The starting design is an antibody Fv set against methylated-DNA--[protein]-cysteine S-methyltransferase, a DNA repair protein.

Target: MQSKSFYAKVYKIVSKIPKGKVATYQTIARLAGSPGAARAVGTAMKNNPDMKTIPCHRVVGSDGKMRGYSAGIGIITKIQMLKAEGVDIVGDRAQLQTSAWKT

Starting design: VH: EVQLVESGGGLVKPGGSLRLSCAASGFTFSYSVYHWVRQTPEKRLEWVATIDEGGNYIYFPDSVKGRFTISRDNAKNSLYLQMNSLRAEDTAVYYCARTSVRINGGFALGFEVWGQGTTVTVSS VL: DIVMTQTPLSLSVTPGQPASISCKSSQRLSGIGFGYFFNWYLQKPGQSPQLLIYYASNRASGVPDRFSGSGSGTDFTLKISRVEAEDVGVYYCMQAFQVPLTFGGGTKVEIK

Predicted structure:
């Protein structure tokens, strides 16, 4: 169970991911001060209170795959949104070499 | 020009099966998400199925889940809907539809291209 | 399931006059940076539906600028600033916020 301050940090960090870039759950957890909390970042993305200002679709697995998306047609929508934003996607994987957010 | 053409509609008894086809032309089939949408005799529109580019992610409403199967053959530029255990309420015009992905987020969520439809009638 | 309720059910308009169609969702639709998971379609007589508006406010390719979409949360509106004869048909809203994707019941637009 992660604190309210951890979730607030996660949402603030995710809000900074630029259009056309992605970050991994592990990267967000590290930036939020809890490097081992990637699963808790996933829970925060599922419970996103404001998808307009918190672009949770830009958070992907370390293998570039989508783990889930709570809106639209699930993972299909997440992939389509990333493609529309210019994220480099091959198959169902975001290409972290070219599209990872450099923090 | 981008075109989708449905076929395979017809008259079938309750409990029967039909396989609908959708042939795509004028664009690269493999880069698109495809859907089936039906229009009832009362003119209501109902989403029926969605399949992603690779066929790895497939979604249905509960009303058809377990009875309908969606598939695609990217080599033949074709989309299919296998309909089993048909019921009277499945009577509709069936459209295939495409969502294309471009650097324009709007088309990622809209049914951008529609076929002309094929009629399925389920009646005793 | 999210129920999409359109009003009015039908609309008779003098050519050149404005028209407005309302669509309300039974639950709040979250927005994203692009807009809302919400679309408008037009089905002209004898034709398949065609996409008019995506993400609540963006016109699809080839759609005249007399069509505009707006709204947020549960309340969405399509406006036609000056209705023309070619605008006759049935207008449908659709939410794409969650499965199952659901349409409104339609609004028939006719010319007086």
């Amino acid at each position: 169970m992660q604190s309210k301050s951890f979730y607030a940090k996660v949402y603030k960090i995710v809000s900074k991911i630029p259009k056309g870039k992605v970050a991994t759950y592990q990267t967000i957890a590290r930036l939020a001060g809890s490097p081992g909390a990637a699963r808790a970042v996933g829970t925060a993305m599922k419970n996103n209170p404001d998808m307009k200002t918190i672009p949770c679709h830009r958070v992907v697995g370390s293998d570039g795959k989508m783990r889930g998306y709570s809106a639209g047609i699930g993972i299909i929508t997440k992939i389509q949104m990333l493609k529309a934003e210019g994220v480099d996607i091959v198959g169902d994987r975001a290409q972290l070499q070219t599209s990872a957010w450099k923090t | 020009e981008v075109q989708l053409v449905e076929s395979g509609g017809g008259l079938v008894k309750p409990g029967g099966s039909l396989r609908l086809s959708c042939a795509a032309s004028g664009f690269t089939f493999s880069y698109s998400v495809y859907h089936w949408v039906r229009q009832t005799p009362e003119k209501r529109l109902e989403w029926v199925a969605t399949i992603d580019e690779g066929g790895n992610y497939i979604y249905f409403p509960d009303s058809v889940k377990g009875r309908f199967t969606i598939s695609r053959d990217n080599a033949k530029n074709s989309l299919y809907l296998q309909m089993n255990s048909l019921r009277a309420e499945d009577t509709a015009v069936y459209y295939c539809a495409r969502t294309s992905v471009r650097i324009n987020g709007g088309f990622a969520l809209g049914f951008e291209v529609w076929g002309q439809g094929t009629t399925v009638t389920v009646s005793s | 399931d999210i129920v999409m309720t359109q009003t009015p059910l039908s609309l008779s308009v003098t050519p050149g006059q404005p028209a407005s169609i309302s669509c309300k969702s039974s639950q709040r639709l979250s927005g994203i940076g692009f807009g809302y998971f919400f679309n408008w379609y037009l089905q002209k007589p004898g034709q398949s539906p065609q996409l008019l508006i995506y993400y609540a406010s963006n016109r699809a390719s080839g759609v005249p600028d007399r069509f505009s979409g707006s709204g947020s949360g549960t309340d969405f509106t399509l406006k036609i600033s000056r209705v023309e004869a070619e605008d006759v048909g049935v207008y449908y809203c659709m939410q794409a916020f969650q499965v199952p994707l659901t349409f409104g019941g339609g609004t028939k637009v006719e010319i007086k």

Numbering is sequential along each chain, and residues not marked VH or VL belong to the target. CDR-H2 lies against the helix bearing I75, I76 and I79, and VH E53 forms a salt bridge with K83. CDR-L3 hydrogen-bonds to the backbone of G72, while CDR-L1 reaches M51, K52 and M81. Every structure here is modeled, and every binding outcome is predicted from those models rather than measured.

## Step 1

VL I32 rests against M51 and M81, and VL L101 against I73. What does VL I32L + L101D do?

Computed binding goes down sharply. No reliable pose emerges, but placing a carboxylate against hydrophobic I73 is a plausible cost.

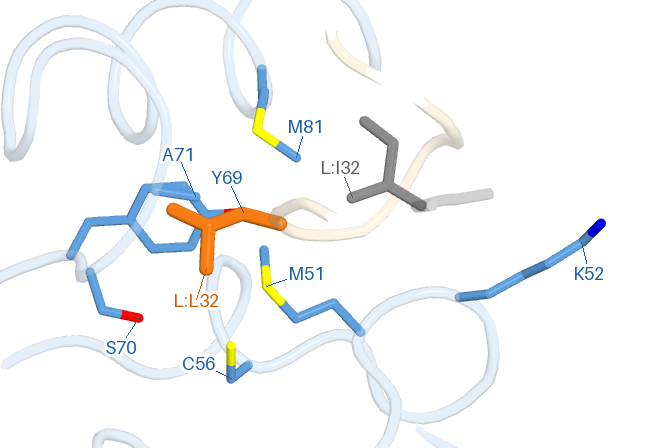
VL I32L is laid onto the parent pose near M51 and M81, with the old side chain gray, the new one orange and target residues blue. Here and below, any dashes link polar atoms that lie close in one sampled model; the description keeps to bonds found in a majority of the models.

## Step 2

VH Y59 contacts I73 and I76 and hydrogen-bonds to the I75 backbone, while VL G33 grazes M51 and K52. How does VH Y59W + VL G33D fare?

The pair is predicted to weaken binding greatly. The pose is too uncertain to show why, though tryptophan is bulkier than tyrosine and lacks its hydroxyl.

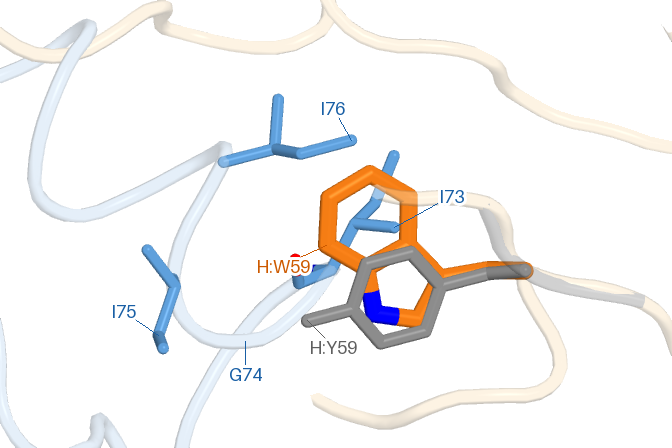
VH Y59W is overlaid on the parent pose beside I73, I75 and I76.

## Step 3

VH H35 has no lasting target contact, VH D52 touches I76, and VL I32 spans M51 and M81. What follows from VH H35I + D52Y + VL I32F?

Computed binding goes down. VH Y52 adds contacts with I79, D92 and the G91 backbone, but VL F32 misses M81, and VL F37 and VL F97 leave A71. The larger rings may unseat VL.

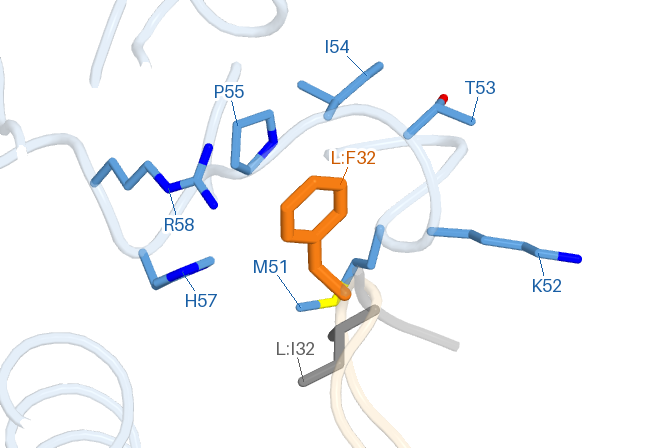
VL I32F is shown with M51, K52 and P55.

## Step 4

VH L109 only brushes T77, as VL A96 does G72. What happens with VH L109F + VL A96L?

This is predicted to strengthen binding and becomes the parent sequence. Both new residues still make marginal contact, but VH N104 gains a backbone hydrogen bond with A84, which VL F34 now touches too. The benefit may come indirectly, through loop shape.

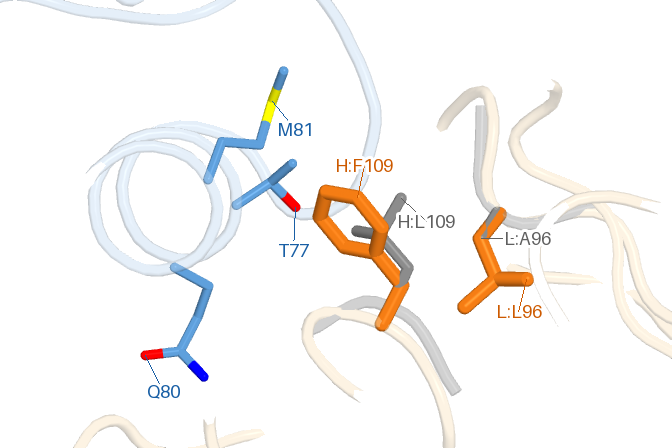
VH L109F + VL A96L appears with T77, Q80 and M81.

## Step 5

VL F37 covers A71 and T77, VL F97 shares a backbone hydrogen bond with G72, and VL L101 meets I73. What about VL F37W + F97T + L101F?

Computed binding falls steeply, with no dependable pose. The larger side chains may crowd the A71–I73 loop, but no single edit can be blamed.

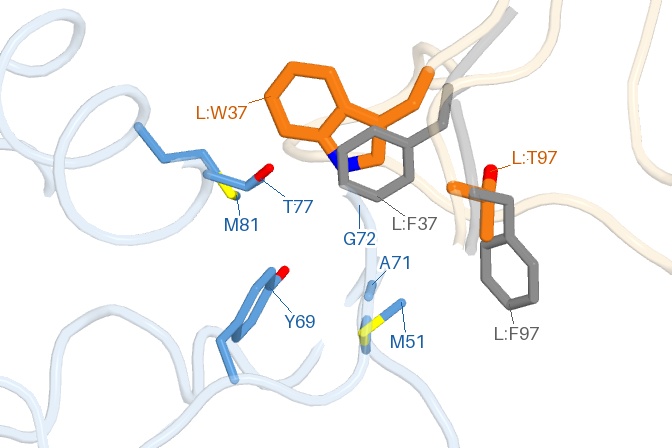
VL F37W + F97T is laid onto the parent pose near A71, G72 and T77.

## Step 6

VH G54 makes no persistent contact, and VL G33 skims M51 and K52. What is the effect of VH G54S + VL G33Y?

Computed binding is about unchanged, so neither edit is kept. VL Y33 contacts and hydrogen-bonds to E85, but VL F34 loses A84 and E85, suggesting an even trade.

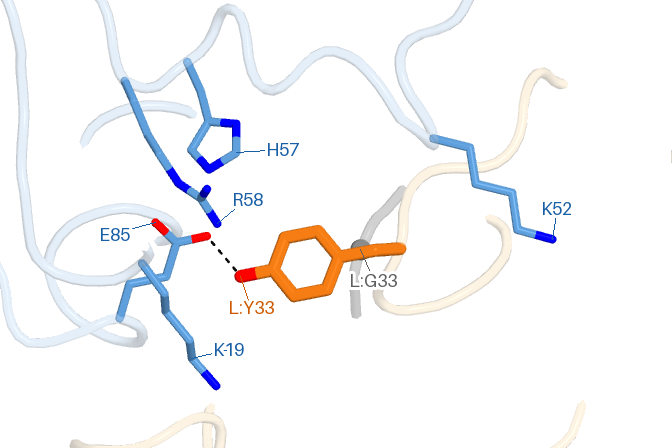
VL G33Y is shown among K52, H57, R58 and E85.

## Step 7

VH D52 lies against I76, and VH G54 still has no partner. How does VH D52S + G54S compare?

Computed binding goes up, and both serines join the parent sequence. VH S52 keeps the I76 contact, while VH S54 and VH N56 replace VH Y57 in hydrogen-bonding to D92. Small neutral donors probably suit this acidic neighborhood better than another negative charge.

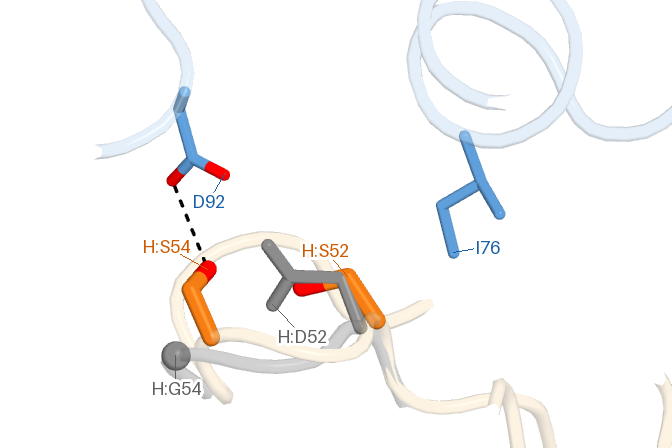
VH D52S + G54S is shown with I76 and D92.

## Step 8

VH R102 grazes A84, and VL S30 grazes M51. What comes of VH R102K + VL S30L?

Predicted binding holds roughly level, and the parent sequence stands. VH K102 stays marginal and VL L30 finds no stable contact, so both positions seem peripheral.

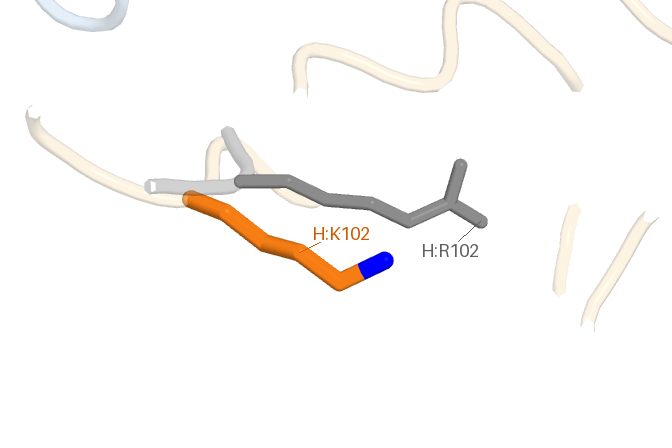
VH R102K appears with no target residue near enough to draw.

## Step 9

VH S54 hydrogen-bonds to D92, VH F107 lies over Q80 and M81, and VL I32 touches M51 and M81. What does VH S54N + F107H + VL I32N do?

It is predicted to weaken binding. VL N32 keeps both methionines, but VH H107 only brushes A84, and VH N54 loses the bond to D92, although VH Y57 regains one. Poorer hydrophobic cover around M81 may contribute.

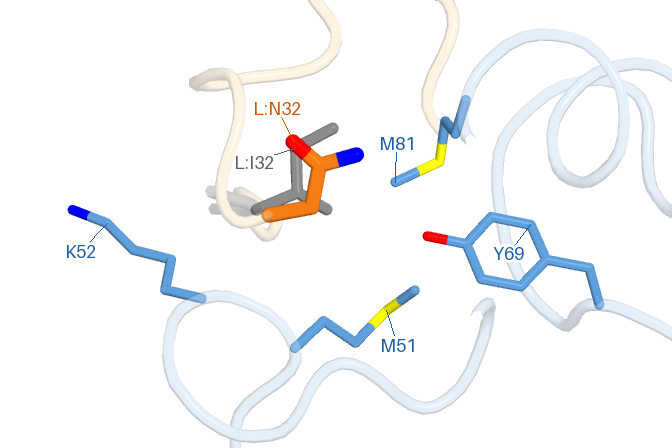
VL I32N is shown with M51, Y69 and M81.

## Step 10

From those same contacts with Q80, M81 and M51, where does VH F107N + VL I32Q lead?

Computed binding goes down. VL Q32 retains the methionines and hydrogen-bonds to Y69, but VH N107 disengages, and contacts along A71–I73 are lost. One new polar bond probably cannot repay the missing aromatic packing.

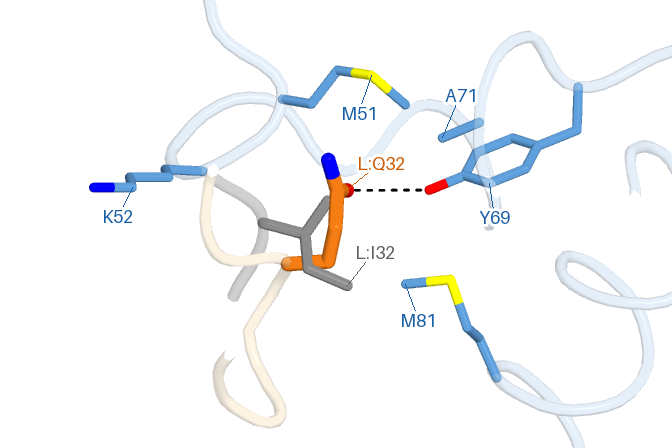
VL I32Q appears beside M51, Y69, A71 and M81.

## Step 11

VH R102 skims A84, and VL G31 pairs its backbone with that of K52. How does VH R102K + VL G31K fare?

The pair is predicted to strengthen binding and is carried forward. VL K31 keeps the backbone bond and now lies against K52, although some VL contacts with A71, G72 and M81 lapse. VH K102 remains marginal. Packing along the lysines' aliphatic stems is a plausible reason, despite their like charges, but neither edit is tested alone.

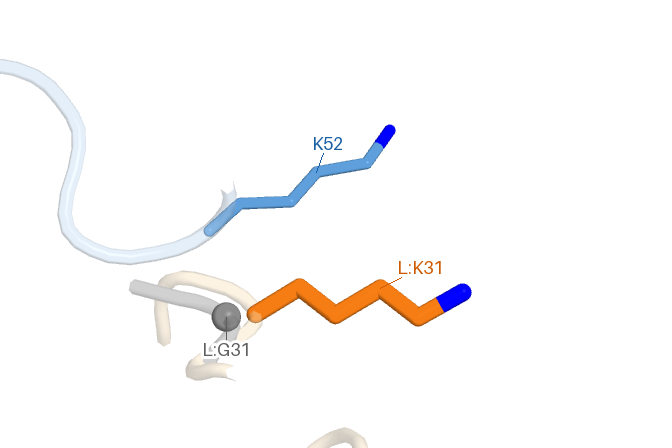
VL G31K is shown next to K52.

## Step 12

VH I58 has no regular contact, VH T99 brushes Q80, and VL G33 grazes M51 and K52. What happens with VH I58K + T99E + VL G33Y?

Computed binding goes up, and all three enter the parent sequence. VL Y33 settles against P55, H57 and R58, hydrogen-bonding to R58 and, backbone to backbone, to M51. VH K58 stays off the target, and VH E99 just reaches I73 and Q80. Elsewhere, VH E53 gains a bond to Q80, while VH V101 leaves K83 and A84.

The tyrosine's new patch may explain the gain. In step 6, however, it faces E85 with no net predicted benefit, so any contribution seems to depend on the surrounding sequence.

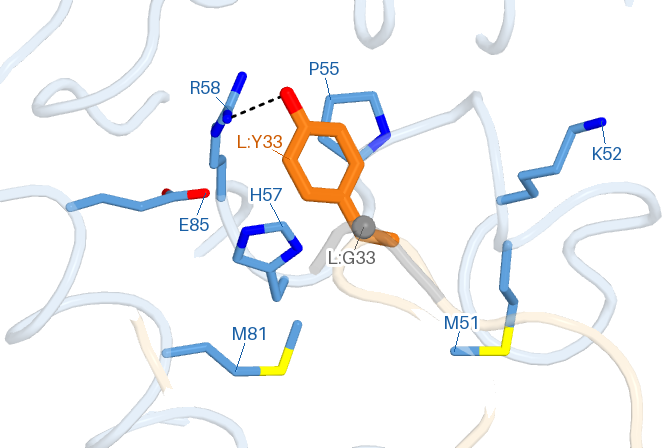
VL G33Y is shown with M51, P55, H57 and R58.

## Step 13

VH Y57 covers I75, I76, I79 and D92, and VL F97 bonds to G72 through its backbone. What about VH Y57R + VL F97Y?

Computed binding drops sharply. VL Y97 keeps its bond, and VH R57 forms a salt bridge with D92 but loses I79. The bonds from VH E53 to Q80 and VH S54 to D92 also disappear. A charge pair seems a poor substitute for a ring across this hydrophobic face.

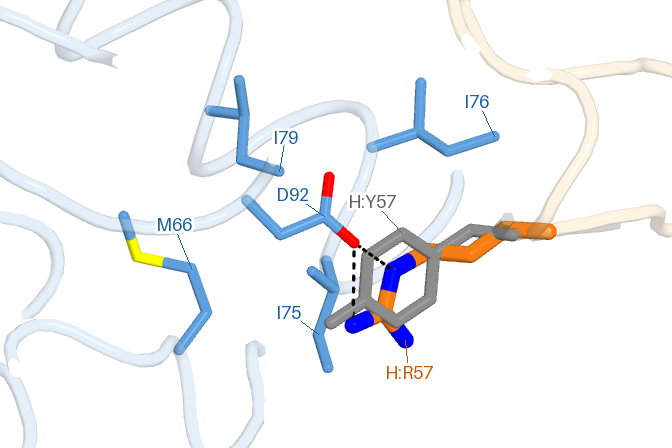
VH Y57R appears with I75, I76, I79 and D92.

## Step 14

VH T50 meets I73, VH E99 skims I73 and Q80, and VL F34 rests on M81 and E85. What follows from VH T50V + E99H + VL F34H?

These edits are predicted to weaken binding. VH V50 shifts to I76 and VH H99 takes up I73, while VL H34 loses its hold on the target. That lost packing may be the cost, along with the charge of VL K31 drawing close to K52.

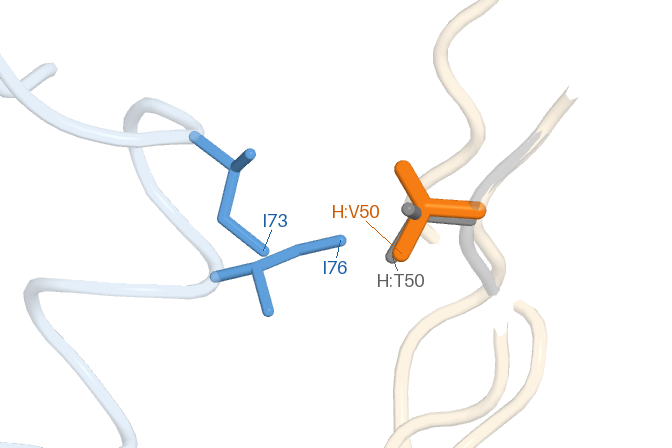
VH T50V is shown with I73 and I76.

## Step 15

VH S52 touches I76, and VL K31 holds K52 by packing and a backbone bond. What does VH S52D + VL K31G do?

Computed binding goes far down. VH D52 still touches I76, but VH S54 and VH N56 lose their bonds to D92 as VH Y57 regains one, and VL G31 merely grazes M51 and K52. Charge repulsion near D92 and a looser CDR-L1 could both contribute.

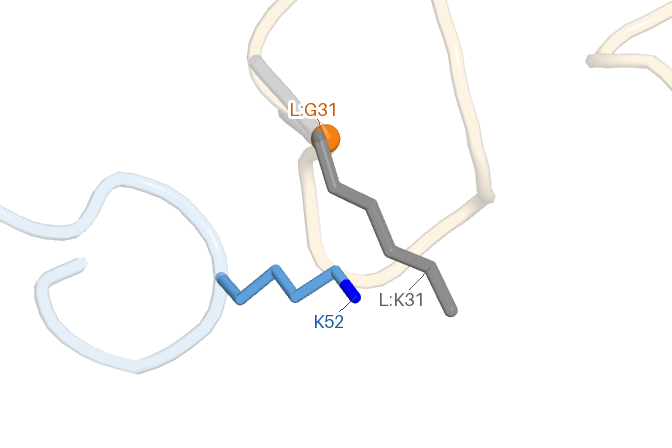
VL K31G appears beside K52.

## What the predictions favor

The best design comes from step 12 and is predicted to bind far more strongly than the start. It carries VH D52S + G54S + I58K + T99E + R102K + L109F and VL G31K + G33Y + A96L.

Final design: VH: EVQLVESGGGLVKPGGSLRLSCAASGFTFSYSVYHWVRQTPEKRLEWVATISESGNYKYFPDSVKGRFTISRDNAKNSLYLQMNSLRAEDTAVYYCARESVKINGGFAFGFEVWGQGTTVTVSS VL: DIVMTQTPLSLSVTPGQPASISCKSSQRLSKIYFGYFFNWYLQKPGQSPQLLIYYASNRASGVPDRFSGSGSGTDFTLKISRVEAEDVGVYYCMQLFQVPLTFGGGTKVEIK

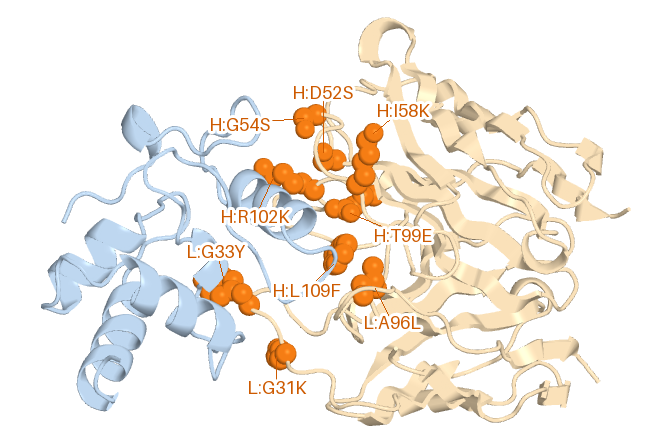
The final complex shows the target in pale blue, the binder in pale orange and the changed side chains as orange spheres.

The predictions favor aromatic cover along the I75–M81 helix, from VH Y57, VH Y59, VH F107, VL F34 and VL F37. Near D92 they favor small neutral polar residues at VH 52, 54 and 56, while acidic VH E53 pairs with Q80 and K83. The G72–I73 loop takes backbone bonds from VL F97 and VL V99, and hydrophobic contact from VL L101 and VH F109. Along M51–R58, the preferred combination is a long side chain at VL 31, isoleucine at VL 32 and tyrosine at VL 33.

They disfavor acids at VH 52 or VL 101, polar replacements for the contacting rings, and extra bulk at VH 59, VL 32 or VL 37. Because every step combines edits, these preferences for individual positions remain inferences.